# Designing a nanobody against IspH

Target, IspH (UniProt B3QQE0): MKINLDRTSSGFCIGVQGTIHVAEEKLNQSGELYCLGDVVHNEVEVKRLEALGMETIDIPAFEELRDAEVLIRAHGEPPSTYETARRNNLAITDTTCPVVAKLQKTAKMLHQLGYQVIIYGKKIHPEVIGINGQCNDEGVVIKHPDLSDEAEIAPLDLGRKTALISQTTMDVPGFYELKKNLEKLFAEHGHRNPGTKSGEWMAVRDIDITSEKTGGRAMPELVYKDTICRQVSSRNGKLRDFALANDCIVFAAGRKSSNGQVLYSICKDANPHSYFIEDVDEIQPEWFVGENGKPVESVGICGATSTPMWLLEKVANYIGKTFGDDSGNPDA

Starting nanobody, numbered sequentially along the chain: EVQLVESGGGVVQPGRSLRLSCAASGFTFDDYAMHWVRQAPGKGLEWIGNIYYSGSTFYNPSLKSLVTISRDDSTNTLYLQMNSLRAEDTAIYYCARVLEYGDAFDIWGKGTLVTVSS

A model of the two together, with the target as the first chain:
Amino acid sequence: MKINLDRTSSGFCIGVQGTIHVAEEKLNQSGELYCLGDVVHNEVEVKRLEALGMETIDIPAFEELRDAEVLIRAHGEPPSTYETARRNNLAITDTTCPVVAKLQKTAKMLHQLGYQVIIYGKKIHPEVIGINGQCNDEGVVIKHPDLSDEAEIAPLDLGRKTALISQTTMDVPGFYELKKNLEKLFAEHGHRNPGTKSGEWMAVRDIDITSEKTGGRAMPELVYKDTICRQVSSRNGKLRDFALANDCIVFAAGRKSSNGQVLYSICKDANPHSYFIEDVDEIQPEWFVGENGKPVESVGICGATSTPMWLLEKVANYIGKTFGDDSGNPDA
Amino acid sequence: EVQLVESGGGVVQPGRSLRLSCAASGFTFDDYAMHWVRQAPGKGLEWIGNIYYSGSTFYNPSLKSLVTISRDDSTNTLYLQMNSLRAEDTAIYYCARVLEYGDAFDIWGKGTLVTVSS
């Protein structure tokens, strides 16, 4: 019986995994670390790190904190957070996800070039607060792609050169619906890129490839950049493929995890021999017996975006020791 | 007080359709992705699908041809349309909110029972 652990489509995204790794290193060195907000959307993992000496703090506590080390989590923070840290003599360990950091730089660059920046996203979300901070809080945040919320669109200057970007975790269909509706709205105001009958906005990436002399100077009036991260959304297809490649699947997640329930539904649809667990004590021996009464040839182990890799490894080790991994190193 | 109240359940014959409603109160409904989840007698939770505040929907692949989720943000109401009902669709149906800052279903309704029986 071969045991396959899904390290690519399960567990925290690479940014969150990196944040956890850095937090562990700091805690091993000093035994204490503050984290501005929950380091990860998993209470078990947060409590594990707190047992090592991490303390989760909120913005009010951060503003009063002095002479301490603070971890900036993967979502990133606006410039004002770093200014407060300097004033309060805080040592910042910045684990902003590279994707988020790149988006912050893109937002800053567009703002400096004079673009009105529109952010598809949730105004109160920490990622959007950080992105809009790069635009001196002048970004126009839109959550409703149909432009039905008049308060969201009221700040728009339809005559101004404009760039559309997105919070990394928004839905792709909504982003392109918003793009279409903005194209129509600006075109109805008489503002469109030259040479476009429909008033299409230009992708920033395409423009940058052909930049003439000094980047950005020849960019069109109306641009967009699809900044949605596909690392999480691409997991559906990869998880389905993983489920199809194994005789049975053990899926580990919290039952109240919304992402866990969504991903399990994909797994179960692809492989009817999929089983949901929260921990190893829920594993049943009959799951590893095929229809012919013989052991299954492969077991796939996977989980949600909130499932820590150490739990998946625990599940793999448990199954290997308990139900006999004949493909292990029998001579080691 | 944050509340979700499901309604529209009852006894229906196989092959019929049924529309469930979920009335939301005590929070800014259009800020949240909303979900439908069901639990058949003696079984675990089964995710049906969700709908984003953008109107985008995602469904359990095994159910997607049978269900449609919609929302009306002006009335703070979530809907589940179910078609071609089968005996195996007998369950308590819940609407649920995902925690604004996380991955957890933090608010559930009490559920509405759907019984598919001839």
């Amino acid at each position: 019986m071969k045991i396959n652990l899904d390290r690519t489509s399960s567990g925290f995204c690479i940014g969150v995994q990196g944040t956890i790794h850095v937090a562990e290193e700091k805690l091993n060195q000093s035994g204490e670390l503050y984290c501005l907000g929950d380091v990860v959307h998993n209470e078990v993992e947060v409590k594990r790190l707190e047992a090592l000496g991490m303390e989760t703090i909120d913005i009010p506590a951060f503003e009063e904190l002095r002479d301490a080390e603070v971890l900036i989590r993967a979502h990133g923070e606006p410039p004002s957070t770093y200014e407060t840290a300097r004033r309060n003599n805080l040592a910042i360990t910045d684990t902003t996800c590279p994707v988020v950091a790149k988006l912050q730089k893109t937002a800053k660059m567009l703002h400096q070039l004079g673009y009105q920046v529109i952010i598809y996203g949730k105004k109160i979300h920490p990622e959007v607060i950080g992105i809009n901070g790069q635009c001196n809080d002048e970004g126009v945040v839109i959550k409703h792609p149909d432009l039905s919320d008049e308060a969201e669109i009221a700040p728009l200057d339809l005559g101004r050169k404009t760039a559309l970007i997105s919070q990394t975790t928004m839905d792709v269909p909504g982003f392109y619906e918003l793009k279409k509706n903005l194209e129509k709205l600006f075109a109805e105001h008489g503002h469109r890129n030259p040479g476009t009958k429909s008033g299409e906005w230009m992708a920033v990436r395409d423009i940058d490839i052909t930049s003439e002399k000094t980047g950005g100077r020849a960019m069109p009036e109306l641009v967009y950049k699809d900044t949605i991260c596909r690392q999480v959304s691409s997991r559906n297809g990869k998880l389905r493929d993983f489920a199809l490649a194994n005789d049975c699947i053990v899926f580990a997640a919290g039952r109240k995890s919304s992402n866990g329930q969504v991903l399990y539904s994909i797994c179960k649809d692809a492989n009817p021999h999929s089983y949901f667990i929260e921990d190893v004590d829920e594993i049943q021996p009959e799951w590893f017996v095929g229809e012919n009464g013989k052991p299954v040839e492969s077991v796939g182990i996977c989980g949600a975006t909130s499932t820590p890799m150490w739990l998946l490894e625990k599940v793999a080790n448990y199954i290997g020791k308990t139900f006999g991994d004949d493909s292990g190193n029998p001579d080691a | 007080e944050v509340q979700l109240v499901e309604s529209g359940g009852g006894v229906v014959q196989p092959g019929r359709s049924l529309r469930l409603s979920c009335a939301a109160s005590g929070f800014t409904f259009d800020d949240y992705a909303m979900h439908w989840v069901r639990q058949a007698p003696g079984k675990g939770l089964e995710w049906i699908g969700n709908i984003y505040y953008s109107g985008s929907t995602f469904y359990n692949p095994s159910l997607k041809s049978l269900v449609t989720i919609s929302r009306d943000d002006s009335t703070n109401t979530l809907y589940l349309q179910m078609n071609s009902l089968r005996a195996e669709d007998t369950a308590i149906y819940y609407c649920a909110r995902v925690l604004e800052y996380g991955d957890a279903f933090d608010i559930w309704g009490k559920g509405t029972l759907v019984t598919v029986s001839s």

All structures and effects of sequence changes described here are computed predictions, not measurements.

## 1. D30Q and E100Q

What happens when two binder acids become neutral amides, through D30Q in CDR1 and E100Q in CDR3?

Result: Predicted affinity is about the same, and the starting nanobody remains the parent sequence. Q30 forms a hydrogen bond with target D149, replacing a close approach of like charges, and stays in contact with target H144. Q100 trades a salt bridge with target K122 for a backbone hydrogen bond. The effects may cancel, or both may be small.

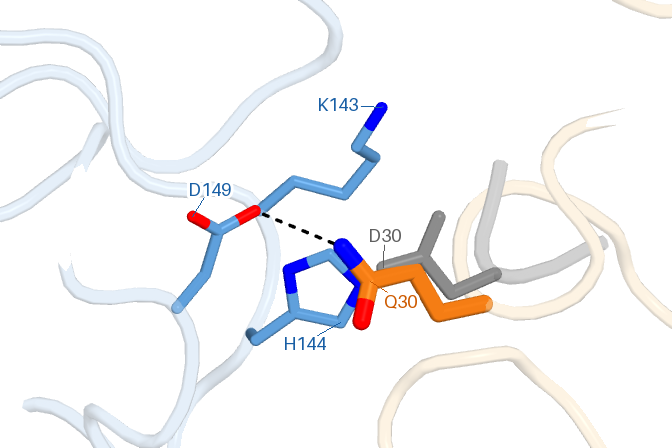
D30Q near target K143, H144 and D149, with the old side chain gray, the new one orange and target residues blue. Each close-up shows one of several predicted models, with close polar atoms joined by dashes; the text goes by what most predictions agree on, which may be fewer bonds.

## 2. E100F

How does an aromatic replacement in CDR3, E100F, fare on its own?

Result: Computed binding holds steady, so the parent sequence stays. F100 gives up the salt bridge with target K122 but rests against K122, I124 and H125. This patch apparently accepts nonpolar contact in place of a charge pair.

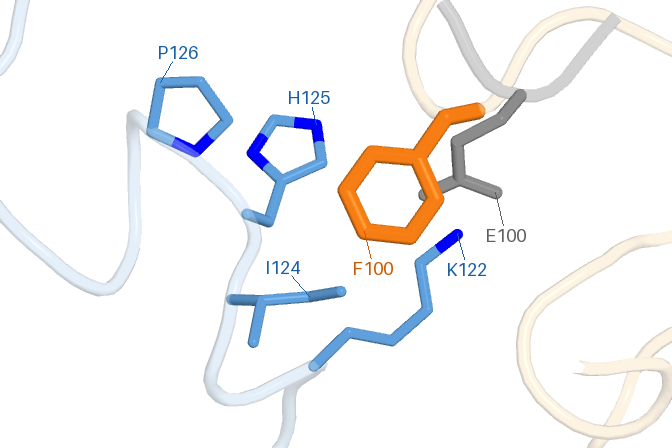
E100F beside target K122, I124, H125 and P126.

## 3. Y101E

What follows when Y101E exchanges a CDR3 ring for an acid?

Result: The variant performs much like the parent sequence in silico and is set aside. E101 keeps the tyrosine's contact with target P126 and adds packing and a backbone hydrogen bond with target H41. Other contacts come and go, including a lost hydrogen bond from binder D103 to the backbone of target S258. The ring seems dispensable.

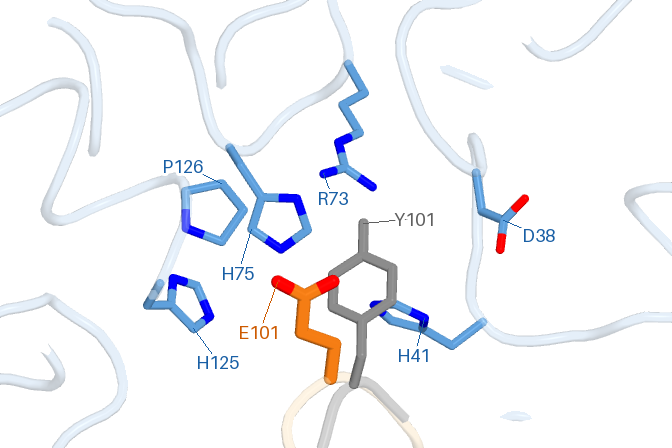
Y101E among target D38, H41, R73, H75, H125 and P126.

## 4. E100L and A104E

What is the effect of moving an acid along CDR3 with E100L and A104E?

Result: Predicted affinity increases slightly, and this variant becomes the parent sequence. L100 loses the salt bridge with target K122 but still lies against I124. Binder E104 packs against target K256, which the alanine only grazed. Its longer reach may help, although the paired replacements cannot be judged separately.

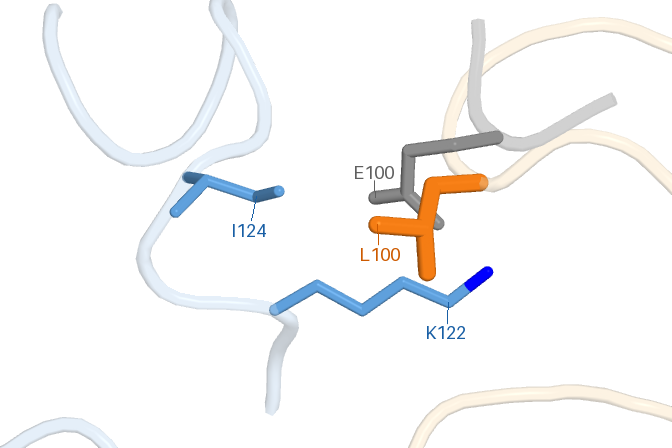
E100L next to target K122 and I124.

## 5. Y53T, S56H, V98A, D103N and F105S

How does the complex respond to Y53T and S56H in CDR2, together with V98A, D103N and F105S in CDR3?

Result: Computed binding goes down sharply, and the parent sequence is kept. The variant cannot be placed reliably on the target, so only the old contacts offer clues.

In the parent sequence, D103 forms hydrogen bonds with target S257, S258 and S306. Binder F105 lies across target K256, S257, S258 and Q261, and binder V98 meets target S258. In CDR2, Y53 rests on target K122 and M170, while S56 bonds to target D171. Smaller side chains and altered hydrogen bonding plausibly disturb both patches, but no single replacement can be blamed.

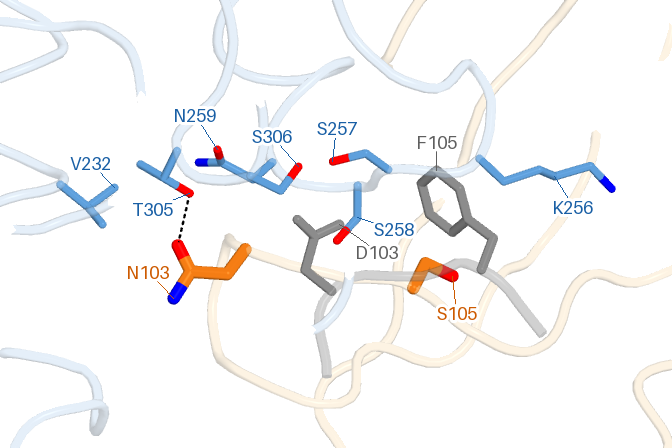
D103N and F105S with nearby target residues, including K256, S257, S258, N259 and S306.

## 6. Y53W, L99Y, Y101E, E104S and I107Y

What comes of combining Y53W in CDR2 with L99Y, Y101E, E104S and I107Y in CDR3?

Result: This variant outperforms the parent sequence in silico and takes its place. W53 retains contact with target K122 and M170 and also reaches K143. A broad indole may suit the long hydrocarbon stretches of those side chains. Binder Y99, unlike the leucine, engages the target, packing against I124 and making a backbone hydrogen bond with K122.

Binder position 101 shifts from target H41, H125 and P126 to T169. Binder S104 only skims the surface, and Y107 makes no lasting contact. The gain belongs to the set as a whole.

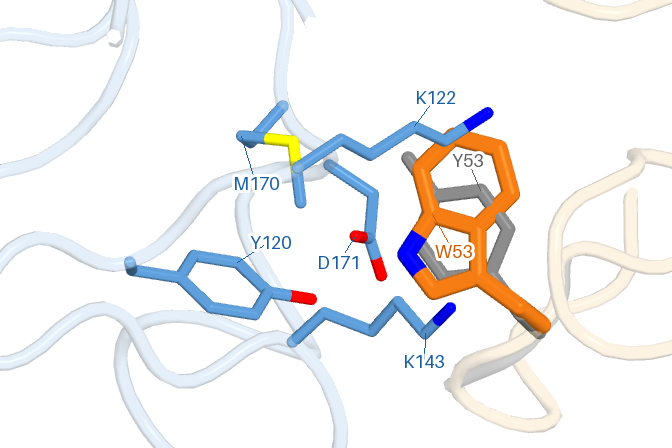
Y53W beside target Y120, K122, K143, M170 and D171.

## 7. Y99D, L100I and S104E

Where do the CDR3 replacements Y99D, L100I and S104E lead?

Result: By the model, the variant is about as likely to bind, and it is not carried forward. D99 loses the tyrosine's contacts with target K122 and I124, but binder I100 takes them up, whereas the leucine lay against target H125. Binder E104 regains contact with target K256. One loop residue may be compensating for its neighbor.

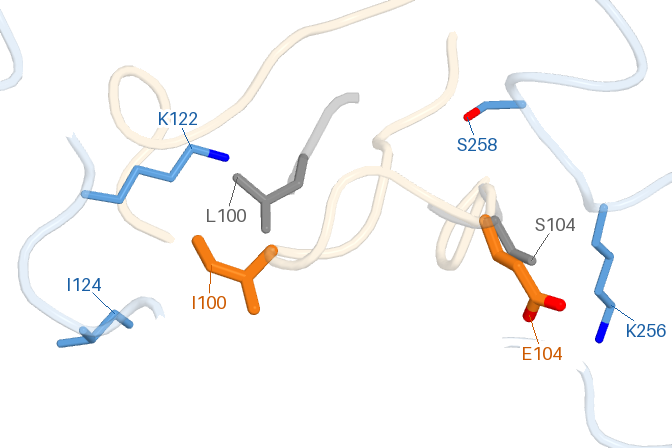
L100I and S104E near target K122, I124, K256 and S258, with the old binder overlaid on the new pose.

## 8. S56R and Y99H

What do S56R in CDR2 and Y99H in CDR3 do together?

Result: Predicted affinity decreases slightly, leaving the parent sequence in place. R56 lies against target P173 instead of hydrogen bonding to D171, and binder S54 loses its bond to that aspartate too. Binder H99 leaves target K122 and I124 and only brushes H41. Small hydroxyl groups may fit target D171 better than a long arginine does, despite its complementary charge, though Y99H could also contribute.

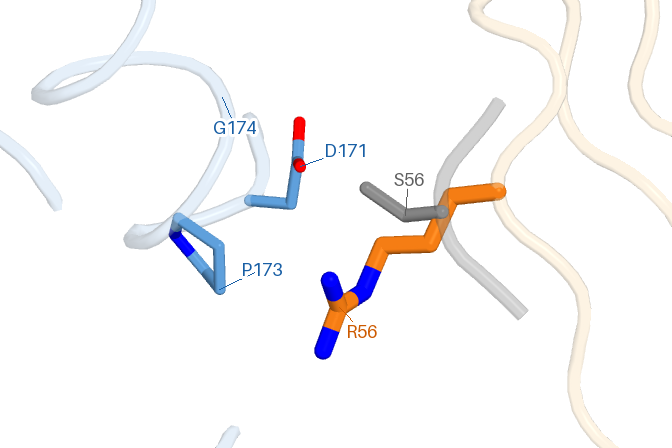
S56R near target D171, P173 and G174.

## 9. Y99L and G102L

How does CDR3 fare with the leucine replacements Y99L and G102L?

Result: The pair is predicted to destabilize the complex and is dropped. L99 has none of the tyrosine's steady contacts, while L102 presses against target H41, which the glycine hardly reached. Other residues at binder position 99 lose those contacts without an overall penalty, so the loop may need glycine's small size or flexibility at 102. Neither replacement is tested alone.

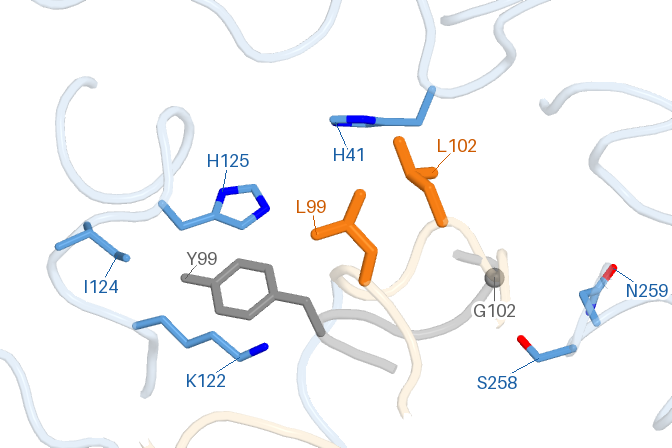
G102L and Y99L among target H41, K122, I124, H125, S258 and N259.

## 10. Y99E and S104E

What happens when Y99E and S104E add glutamates to CDR3?

Result: Computed binding goes up, and both replacements enter the parent sequence. E104 packs against target K256, which the serine scarcely touched. E99 makes no stable contact, but binder L100 takes over the tyrosine's packing with target I124. Binder E101 also gains contact with target P126, and binder D103 adds a hydrogen bond to target S258.

The loop may settle better as a whole. The contacts do not clearly explain why the similar variant 7 makes no headway.

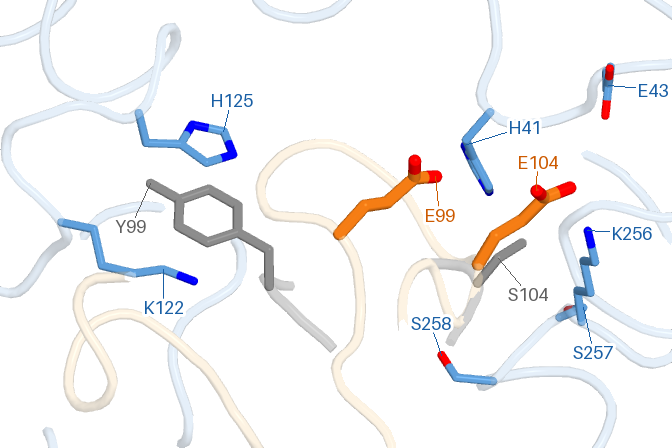
S104E and Y99E with target residues including H41, K122, K256 and S258.

## 11. F58Y and E104K

What is the effect of F58Y in CDR2 alongside a CDR3 charge reversal, E104K?

Result: Predicted affinity barely moves, and the parent sequence stands. Y58 loosens the phenylalanine's contact with target P173. Binder K104 leaves target K256 and forms a salt bridge with target E43. Position 104 thus seems able to find a partner with either charge.

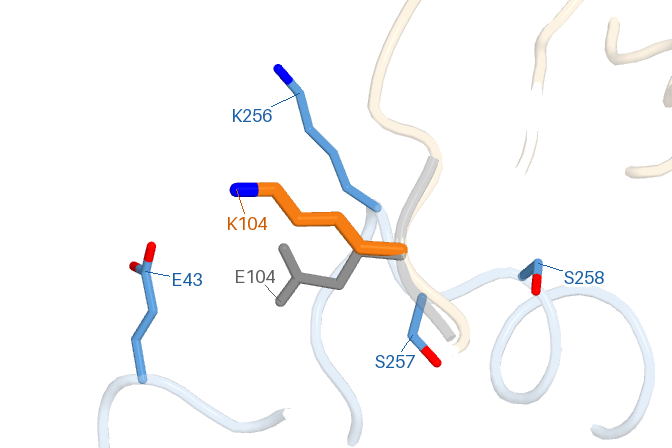
E104K near target E43, K256, S257 and S258.

## 12. T28R, E99H and L100I

How does T28R in CDR1 combine with E99H and L100I in CDR3?

Result: In silico, the variant roughly ties with the parent sequence, which is retained. H99 gains contact with target H41. I100 keeps the leucine's packing against target K122 and I124 and adds a backbone hydrogen bond with H125. However, R28 brings positive charge close to target K143, and binder D103 loses hydrogen bonds to target S257 and S258. Gains and losses may offset each other.

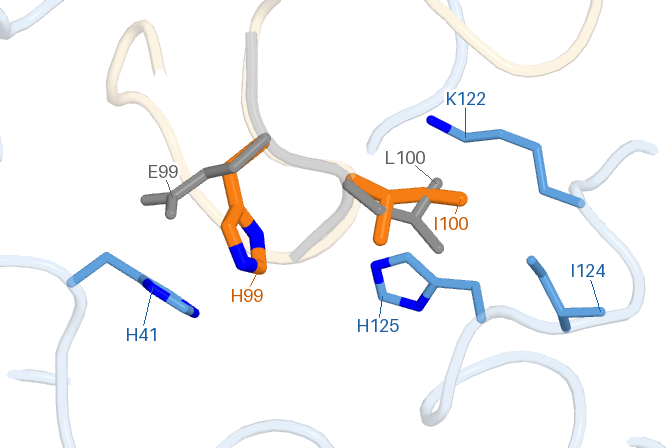
L100I and E99H beside target H41, K122, I124 and H125.

## 13. F58Y and E99H

What follows from pairing F58Y in CDR2 with E99H in CDR3?

Result: Computed binding is essentially unchanged, and neither replacement is kept. H99 again meets target H41, while Y58 eases away from target P173. Binder E104 moves from target K256 to H41, and binder D103 loses hydrogen bonds to target S258 and N259. As in variant 12, the added histidine contact brings no net benefit.

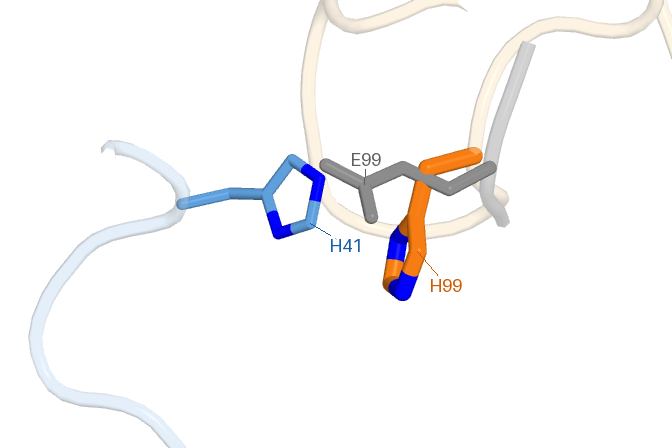
E99H next to target H41.

## 14. Y52K

What does Y52K, which exchanges a CDR2 ring for a flexible positive side chain, do alone?

Result: The variant is slightly more likely to bind, by the model, and becomes the parent sequence. K52 lies against target D171, as the tyrosine did. Opposite charges may help, although no salt bridge appears. Binder F58 also gains contact with target V262 and I266, so the benefit could be indirect.

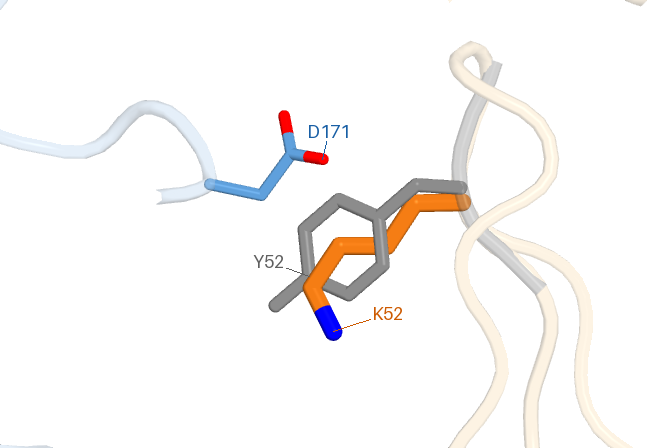
Y52K beside target D171.

## The final design

Variant 14 is the best overall, with predicted binding far above that of the starting nanobody. It carries Y52K, Y53W, L99E, E100L, Y101E, A104E and I107Y.

Final sequence: EVQLVESGGGVVQPGRSLRLSCAASGFTFDDYAMHWVRQAPGKGLEWIGNIKWSGSTFYNPSLKSLVTISRDDSTNTLYLQMNSLRAEDTAIYYCARVELEGDEFDYWGKGTLVTVSS

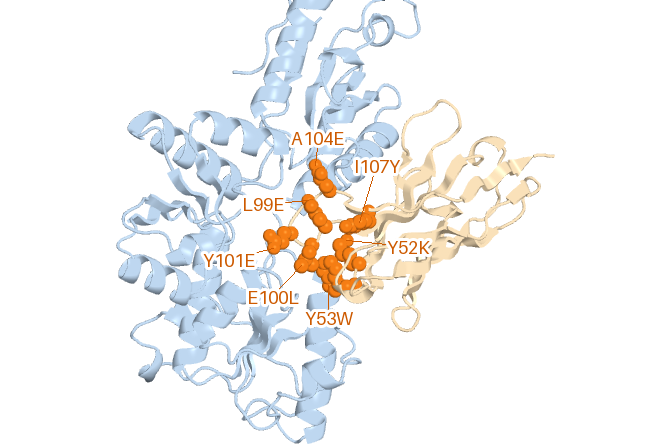
The final complex, with the target pale blue, the binder pale orange and side chains that differ from the start as orange spheres.

## What this target wants from a binder

The predictions favor a CDR3 anchored on the target stretch from K256 to N259, with binder D103 supplying hydrogen bonds and V98 and F105 supplying nonpolar packing. Around that anchor, the best design has acids at 99, 101 and 104, and its E101 forms a salt bridge with target R73. These positions tolerate alternatives, as does 100, where leucine rests on target I124.

In CDR2, the predictions favor small hydroxyl side chains at 54 and 56 and, slightly, lysine at 52, all facing target D171. A large aromatic at 53 covers target K122, K143 and M170, while CDR1 acids D30 and D31 pair with target K143. Binder F58 and framework residues W47, N60, P61 and S62 line the target helix from Q261 to D269, though the framework is never varied.

The predictions argue against shrinking the packing residues while altering binder D103, and more tentatively against bulky side chains at binder positions 56 and 102. Each of these cautions comes from variants with several replacements.